Q: What chemical problem does this site pose for a binder?

A: The target is the C-terminal domain protein of a transcriptional regulator from Bacteriovorax sp. BSW11_IV. Its site spans helix, strand and loop, mixing lysines and arginines with hydrophobic side chains and exposed backbone. A binder has to satisfy charged and polar groups while also finding nonpolar surface to cover. All structures and binding outcomes here are computed by a model, not measured.

Q: The target sequence is: MNKINEAKARNNSTDEIYLVHEDMKLNKKLQTLAINGSDVSISQTEFKFLCYLIHHKDKLIPRDEIVTNVWGENFYITKNNFNTHVSNLRRKIVESIYTIYAIKGAGIKFSKKEI

The starting binder, a 94-residue minibinder, is: SYEGMSLRELLALILEATREEADIAEEQALVSPEEAARFRREAEEAARQGNHDALMEVFNEVYNRLPASDERVQRIFQRVNEIEIRYFAVEAQQ

Here is the predicted structure of the unmutated complex.
């Protein structure tokens, strides 16, 4: 009984299942994405990538850090393949006020679109 | 800005960015004149076909030959980021 009540108290269940970032709602259990209330088809890898970017919003993240945290340690990816993943994710989130900027030699940044 | 531009017009801007990269790469002897000519031909064909993914593949191949320290390269890539964002926005409206 105490463990169930403590689990309910500890478990802010909405925060554990959903990651909500302005116009984006990510279901971490089902690995689904909605932007402005509309479902967007996203792969498991793209979901992990987007989650990582959201947690590091506005920060420049080196390519190797992204590869390690999304694909895993010692995973090899070519520069062209990485760029394709960035482009694909950028396409998937096109309806958002956010996008992905790439900076050669430095990494990528998830930020609001500039006007 | 890129308002009112069609998908094909936006691809033409990516093609021009790819040509600028090839010019820089050739100027700096990072590719041979023959390689530079090949990149230009492949980019032109991809743009003619309306093939965004193929054009970006050529763009990225040339881009990967260029030094990050060159400010022209940085400006080209920033410009292509913006063009691609607009391209996908227009694509989604179809």
């Amino acid at each position: 009984m105490n463990k169930i009540n403590e689990a309910k108290a500890r478990n802010n269940s909405t925060d554990e299942i959903y990651l909500v970032h302005e116009d984006m709602k990510l279901n971490k259990k089902l690995q689904t994405l909605a932007i402005n209330g509309s479902d967007v088809s996203i792969s498991q890898t793209e979901f992990k990538f987007l989650c990582y970017l959201i947690h590091h919003k506005d920060k420049l993240i080196p390519r190797d850090e992204i590869v390690t945290n999304v694909w895993g340690e010692n995973f090899y990816i070519t520069k062209n393949n990485f760029n394709t993943h960035v482009s694909n994710l950028r396409r998937k989130i096109v309806e958002s006020i956010y996008t992905i900027y790439a900076i050669k030699g430095a990494g990528i940044k998830f930020s609001k679109k500039e006007i | 800005s890129y308002e009112g531009m069609s998908l094909r017009e936006l691809l033409a801007l990516i093609l021009e960015a790819t040509r600028e990269e090839a010019d820089i790469a050739e100027e700096q002897a990072l590719v041979s004149p023959e390689e530079a000519a090949r990149f230009r031909r492949e980019a032109e064909e991809a743009a003619r076909q309306g093939n965004h993914d193929a054009l970006m593949e050529v763009f990225n191949e040339v881009y990967n030959r260029l030094p990050a320290s060159d400010e022209r390269v940085q400006r080209i890539f920033q410009r292509v980021n913006e063009i691609e964002i607009r391209y996908f926005a227009v694509e989604a409206q179809q």

Where do they meet?

A: Binder helices 3 and 4 and the loop between them form the interface. Helix 4 runs past the target's Ala102, Tyr101, Arg90 and Arg91, while the loop and its flanks surround the target's Lys104. Each change is made to the binder's parent sequence, meaning the best design so far, and judged against it.

Q: Should Asn81 to Gln, together with Glu82 to Arg, go into affinity maturation?

A: Yes; the pair is predicted to boost binding and enters the parent sequence. In helix 4, Gln81 keeps asparagine's hydrogen bonds to the target's Arg90 and Ala102 backbone and its packing on Tyr101, and adds packing against Arg90 and Ala102. Binder Gln78 gains a hydrogen bond to that same backbone, though binder Ile85 leaves Tyr101. Position 82 has no stable contact before or after. Glutamine's extra reach may help, but neither change is tested alone.

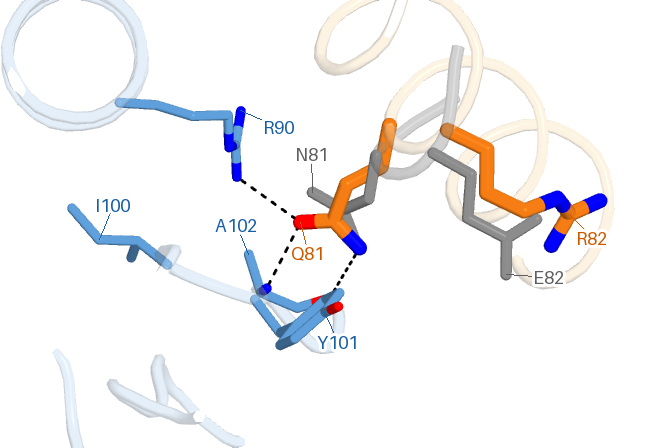
Asn81 to Gln and Glu82 to Arg beside the target's Arg90, Tyr101 and Ala102, with old side chains gray, new ones orange and target residues blue. The close-ups each come from a single predicted structure, whose polar contacts are dashed; the text counts only contacts that most of the models share.

Q: Does the Phe88 to Tyr design lose affinity?

A: Yes, the predicted loss is large. Phe88, in helix 4, lies against the target's Arg90, Arg91 and Val94, where arginine's carbon stems and valine can offer a nonpolar bed. With tyrosine the model cannot place the binder reliably, so any penalty for the added hydroxyl is only an inference.

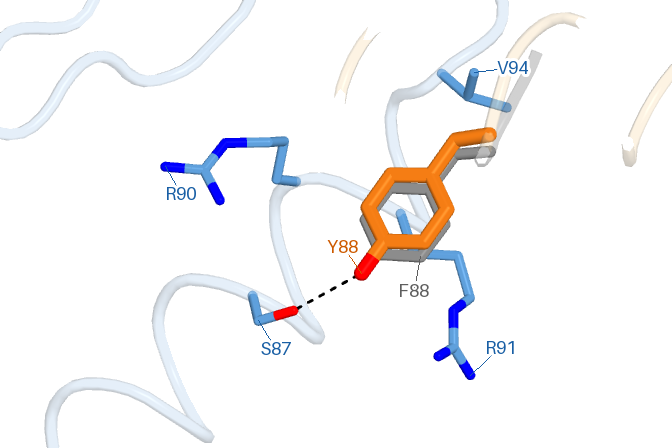
Phe88 to Tyr, with the target's Ser87, Arg90, Arg91 and Val94.

Q: Up, down or flat: how do Asn60 to Leu and Ala68 to Gln together affect binding?

A: Sharply down, by prediction. Asn60 in helix 3 rests on the target's Asn83, and Ala68 in the loop on the target's Lys104. One change removes a polar group and the other adds bulk, but no dependable binding arrangement emerges, and the blame cannot be divided.

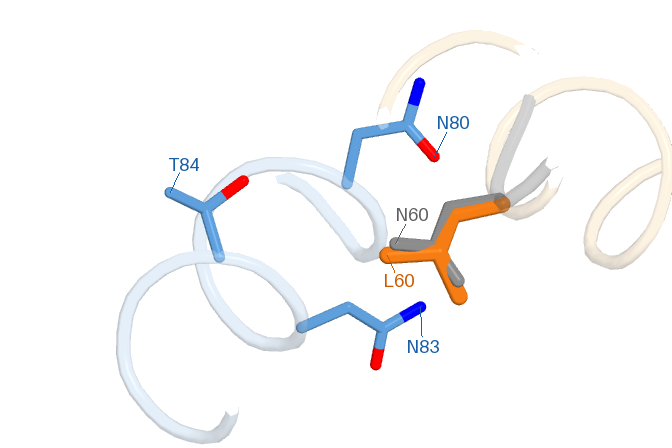
Asn60 to Leu, laid onto the parent's pose near the target's Asn80, Asn83 and Thr84.

Q: Would Ala89 to Glu disrupt binding?

A: No, it is expected to enhance binding, and it joins the parent sequence. Alanine in helix 4 only grazes the target's Val94. Glutamate packs against that valine and forms a salt bridge with the target's Lys113, so both its carbon stem and its charge appear useful. Binder Ile85 also regains contact with the target's Tyr101.

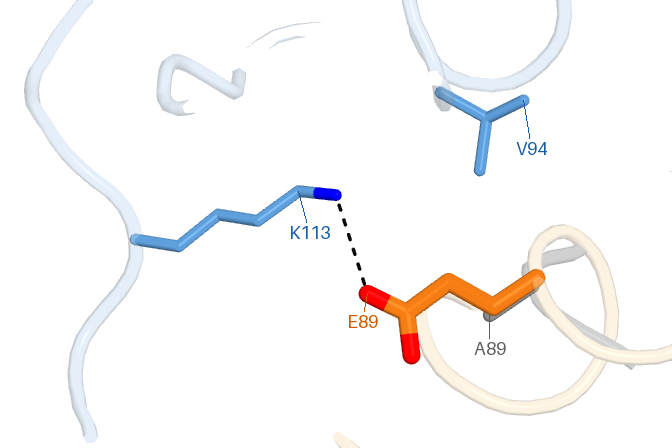
Ala89 to Glu, with the target's Val94 and Lys113.

Q: With Glu89 in place, is Phe88 to Tyr likely to gain or lose affinity?

A: It is likely to lose a great deal. Tyrosine keeps phenylalanine's packing and adds a hydrogen bond to the target's Ser87. However, binder Glu84 loses its own bond to Ser87 and its salt bridge with the target's Arg90, and binder Asn60 parts from the target's Asn83. A new hydrogen bond need not be a net gain.

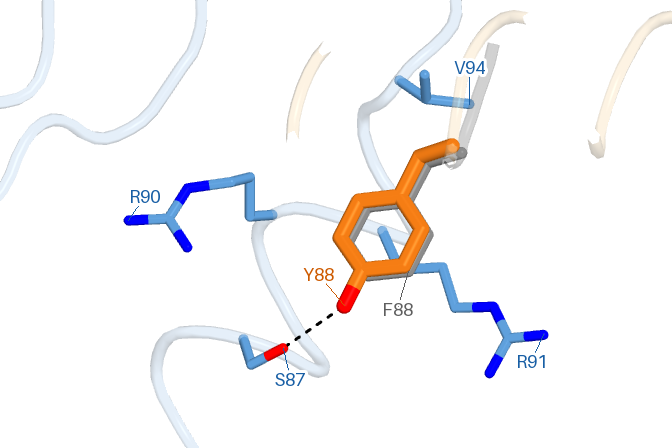
Phe88 to Tyr in the Glu89 background, with the target's Ser87, Arg90, Arg91 and Val94.

Q: Is Glu91 to Lys deleterious?

A: Yes, severely so in the model. The binder's Glu91, in helix 4, forms a salt bridge with the target's Arg91. Lysine finds no lasting partner, and probably brings repulsion where there was attraction.

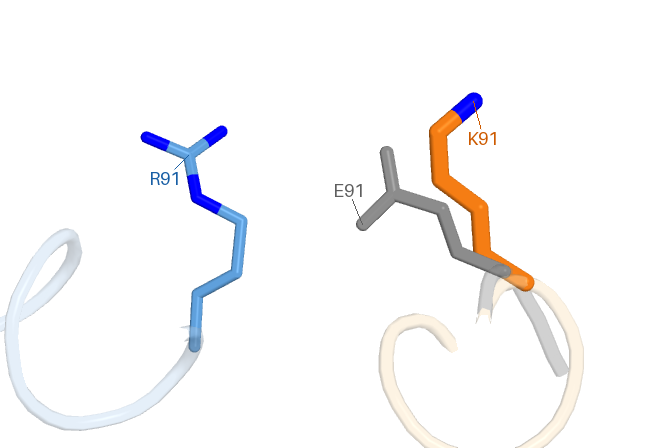
Glu91 to Lys, with the target's Arg91.

Q: Should Glu91 to Asp go forward into maturation?

A: No; it is predicted to undermine binding badly. Aspartate keeps the charge but is one carbon shorter, and the complex becomes too uncertain to read contacts from. Taken with lysine, this suggests that pairing with the target's Arg91 needs both negative charge and reach.

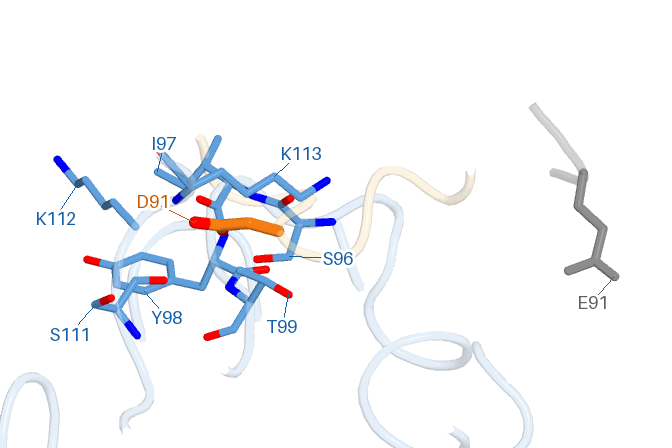
Glu91 to Asp, laid onto the parent's pose, with target residues including Ser96, Tyr98, Thr99 and Lys113.

Q: Does Pro67 to Tyr cost affinity?

A: Yes, a large loss is predicted. Pro67 only brushes the target's Lys104, and the tyrosine design has no trustworthy pose. Proline restricts the backbone, so it may shape the loop that lets neighboring binder Leu66 hydrogen-bond to that lysine.

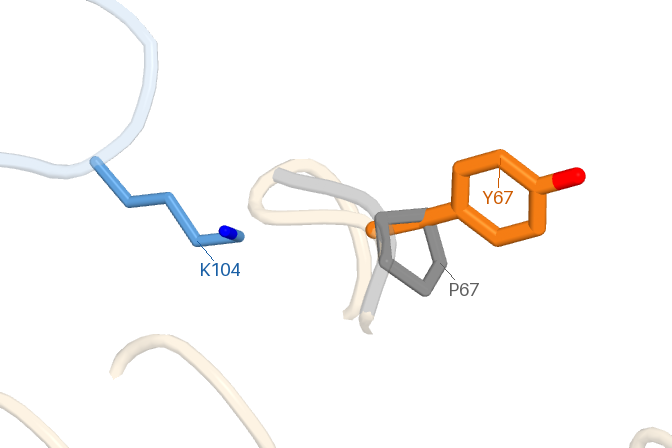
Pro67 to Tyr, laid onto the parent's pose beside the target's Lys104.

Q: Is binding up, down or flat with Gln74 to Tyr?

A: Down, as modelled. Gln74, in helix 4, hydrogen-bonds to the backbone of the target's Lys104. Tyrosine gives that up for a glancing contact with the target's Ile103. A flexible amide seems better suited to this exposed backbone than a rigid ring.

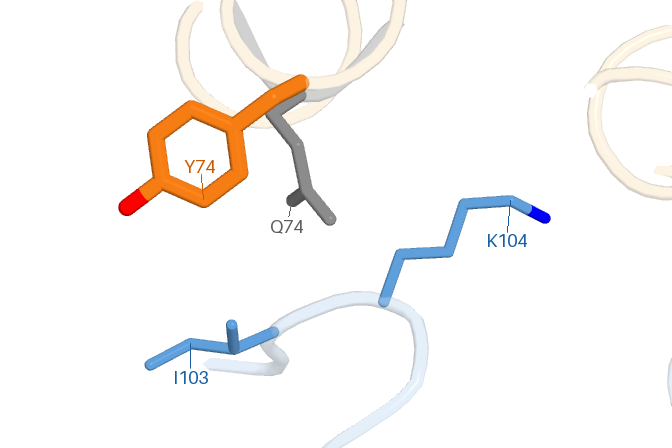
Gln74 to Tyr, with the target's Ile103 and Lys104.

Q: Would Phe88 to Ile disrupt binding?

A: Yes, binding is predicted to weaken. Isoleucine still meets the target's Arg90, Arg91 and Val94, and binder Ala92 comes to rest on Val94. But binder Glu84 loses its salt bridge to Arg90, and binder Asn60 its contact with the target's Asn83. A branched side chain may seat the helix differently from a flat ring.

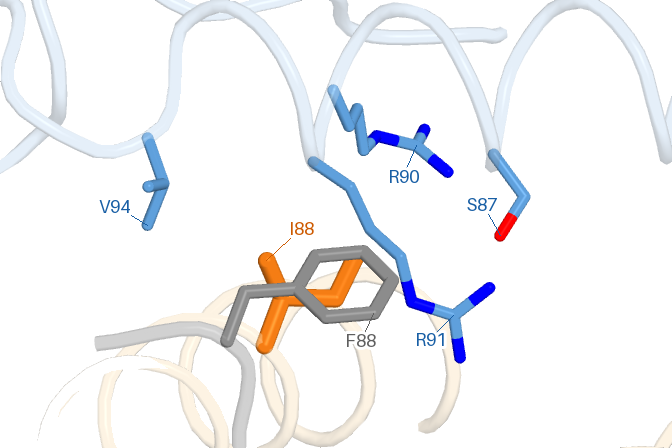
Phe88 to Ile, with the target's Ser87, Arg90, Arg91 and Val94.

Q: Is Ala68 to His more likely to gain affinity or lose it?

A: It is likely to lose it heavily. Alanine tucks against the target's Lys104, whereas with histidine the model settles on no convincing complex. The loop may have little room here, which would also fit the earlier design containing Gln68.

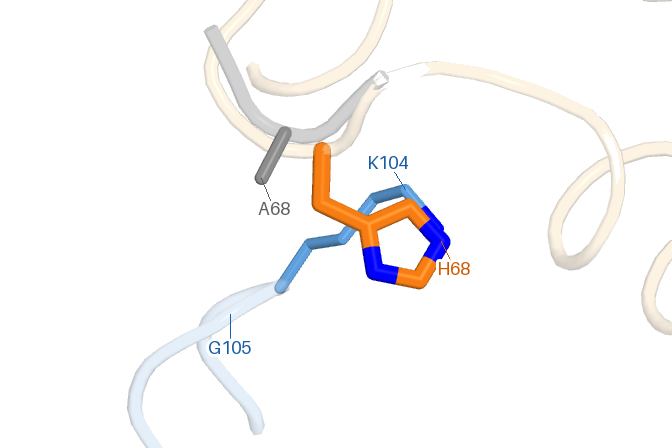
Ala68 to His, laid onto the parent's pose near the target's Lys104 and Gly105.

Q: Is Glu89 to Asp harmful to binding?

A: Yes, the computed harm is large. Aspartate keeps the salt bridge with the target's Lys113 but no longer packs on Val94. Binder Ala92 picks up that valine, while binder Ile85 loses the target's Arg90 and Thr99. Charge alone appears insufficient; glutamate's length may let it reach the lysine without disturbing nearby packing.

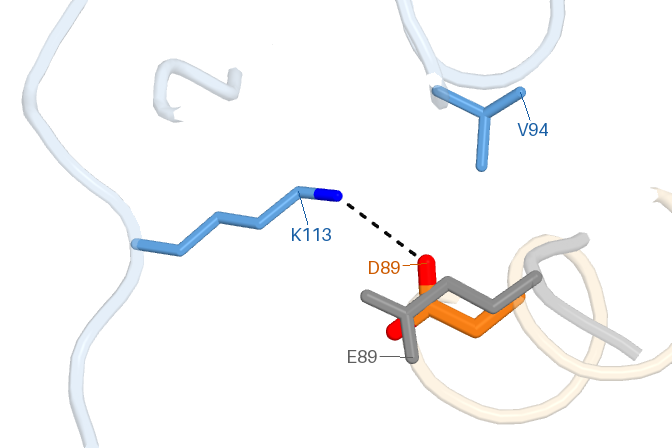
Glu89 to Asp, with the target's Val94 and Lys113.

Q: Does Phe77 to Tyr belong in the maturation round?

A: Yes; it is predicted to strengthen binding and becomes part of the parent sequence. Either ring, in helix 4, packs on the target's Ala102, and the hydroxyl has no evident new partner. The contacts do not explain the gain.

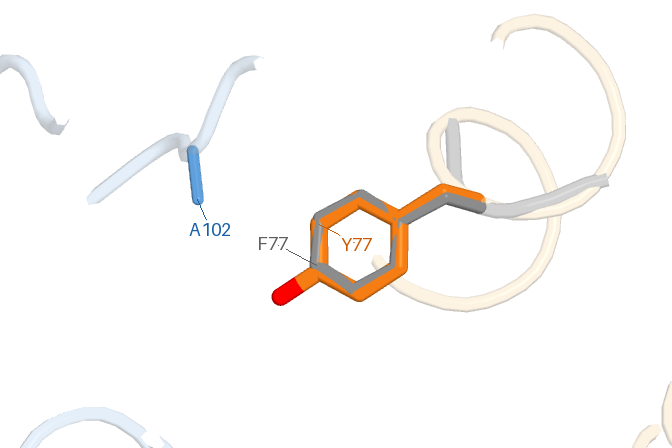
Phe77 to Tyr, with the target's Ala102.

Q: Now that Tyr77 is present, does Phe88 to Tyr lose affinity?

A: Yes, again by a wide predicted margin. Tyrosine retains the packing on the target's Arg90, Arg91 and Val94 and hydrogen-bonds to Ser87. This time no contacts are lost elsewhere, so the earlier disturbance of binder Glu84 cannot be the whole explanation. The hydroxyl may simply fit this spot poorly.

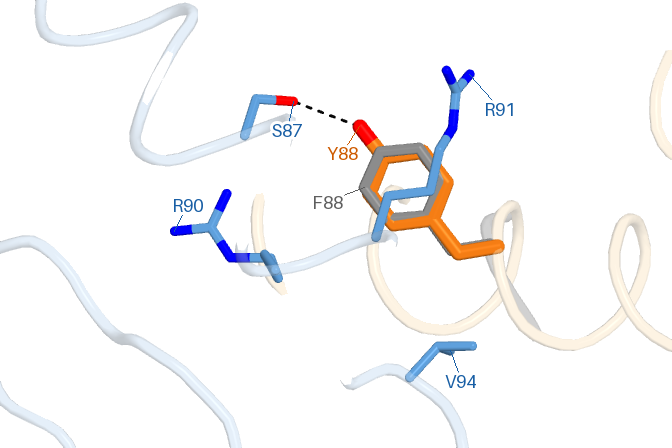
Phe88 to Tyr in the Tyr77 background, with the target's Ser87, Arg90, Arg91 and Val94.

Q: Up, down or flat for Phe88 to Leu?

A: Far down, according to the prediction. Leucine stays against the target's Arg90 and Arg91 but loses Val94. As with isoleucine, being hydrophobic seems not to be enough without the ring's broad face.

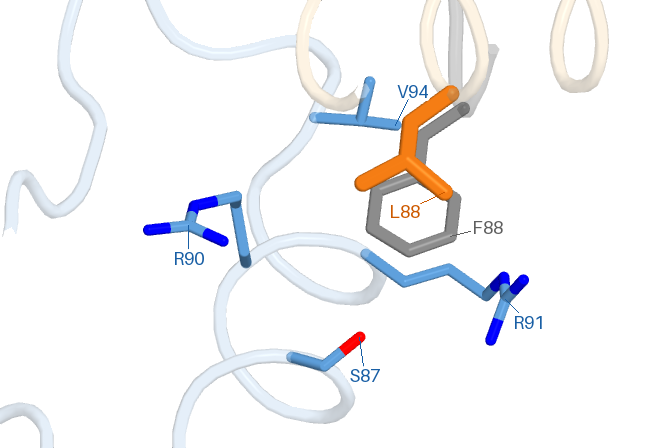
Phe88 to Leu, with the target's Ser87, Arg90, Arg91 and Val94.

Q: Would Asn64 to Ser disturb binding?

A: Yes, weaker binding is expected. Asn64, in helix 3, leans on the target's Lys79. Serine only skims the target's Lys104, and is probably too short to preserve the original packing.

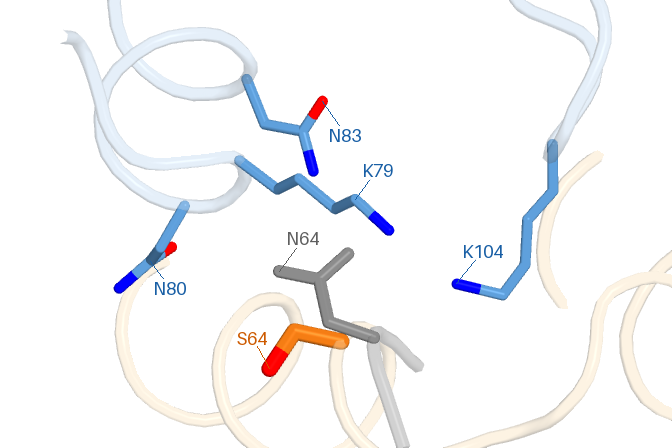
Asn64 to Ser, with the target's Lys79, Asn80, Asn83 and Lys104.

Q: Is Glu61 to Gln likely to gain or lose affinity?

A: Likely neither; predicted affinity holds about level, and the parent sequence keeps glutamate. Both side chains make only marginal contact with the target's Asn80 from helix 3, so the charge appears to matter little here.

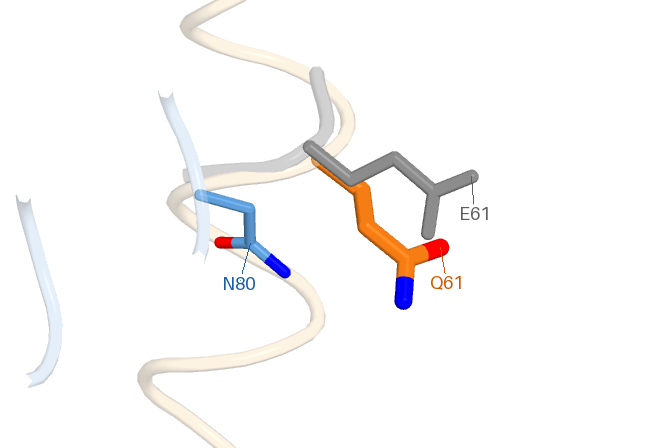
Glu61 to Gln, with the target's Asn80.

Q: Is Phe88 to Trp deleterious?

A: Yes, strongly so by prediction. Phenylalanine fits against the target's Arg90, Arg91 and Val94, but tryptophan yields no credible pose. Its larger ring system may not fit, suggesting that this position selects for size and shape as well as aromatic character.

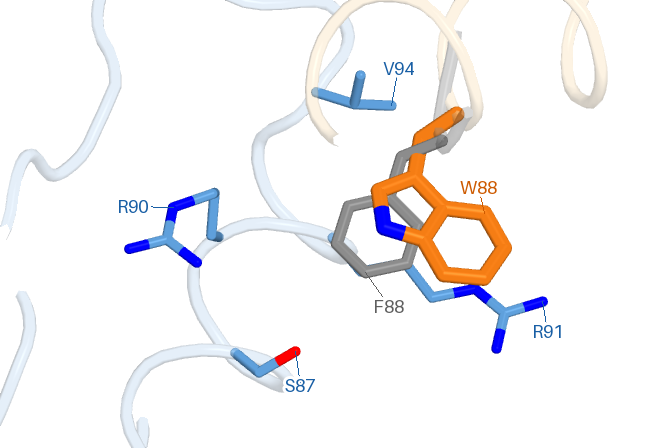
Phe88 to Trp, with the target's Ser87, Arg90, Arg91 and Val94.

Q: Which design is best overall?

A: The one combining Asn81 to Gln, Glu82 to Arg, Ala89 to Glu and Phe77 to Tyr. It is predicted to bind far better than the starting binder, with a confidently modelled interface.

Its sequence is: SYEGMSLRELLALILEATREEADIAEEQALVSPEEAARFRREAEEAARQGNHDALMEVFNEVYNRLPASDERVQRIYQRVQRIEIRYFEVEAQQ

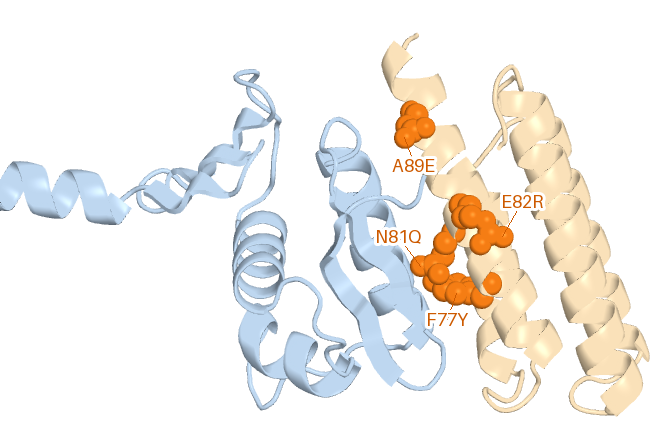
The final complex, with the target pale blue, the binder pale orange and side chains that differ from the start shown as orange spheres.

Q: What does this target want from a binder?

A: The predictions favor acidic side chains facing its basic residues, with close packing between them. Binder Glu89 pairs with the target's Lys113, Glu91 and Asp53 with its Arg91, and Glu84 with its Arg90. Among these, Phe88 covers the target's arginines and Val94, and Ile85 packs on its Arg90, Thr99 and Tyr101.

Along the target's backbone at Ala102 and Lys104, the favored design offers hydrogen bonds from Gln74, Gln78, Gln81 and Tyr63, with Tyr77 packing alongside. Gln81 is supported only in combination with Arg82. The binder's loop keeps Pro67 and a small Ala68 beside the target's Lys104, and its Asn60 and Asn64 rest on the target's Asn83 and Lys79.

The predictions argue against shortening the binder's glutamates at 89 or 91, reversing the charge at 91, putting bulky rings at 67, 68 or 74, or trimming Asn64. At 88 they favor phenylalanine over smaller aliphatic side chains and larger aromatic ones alike.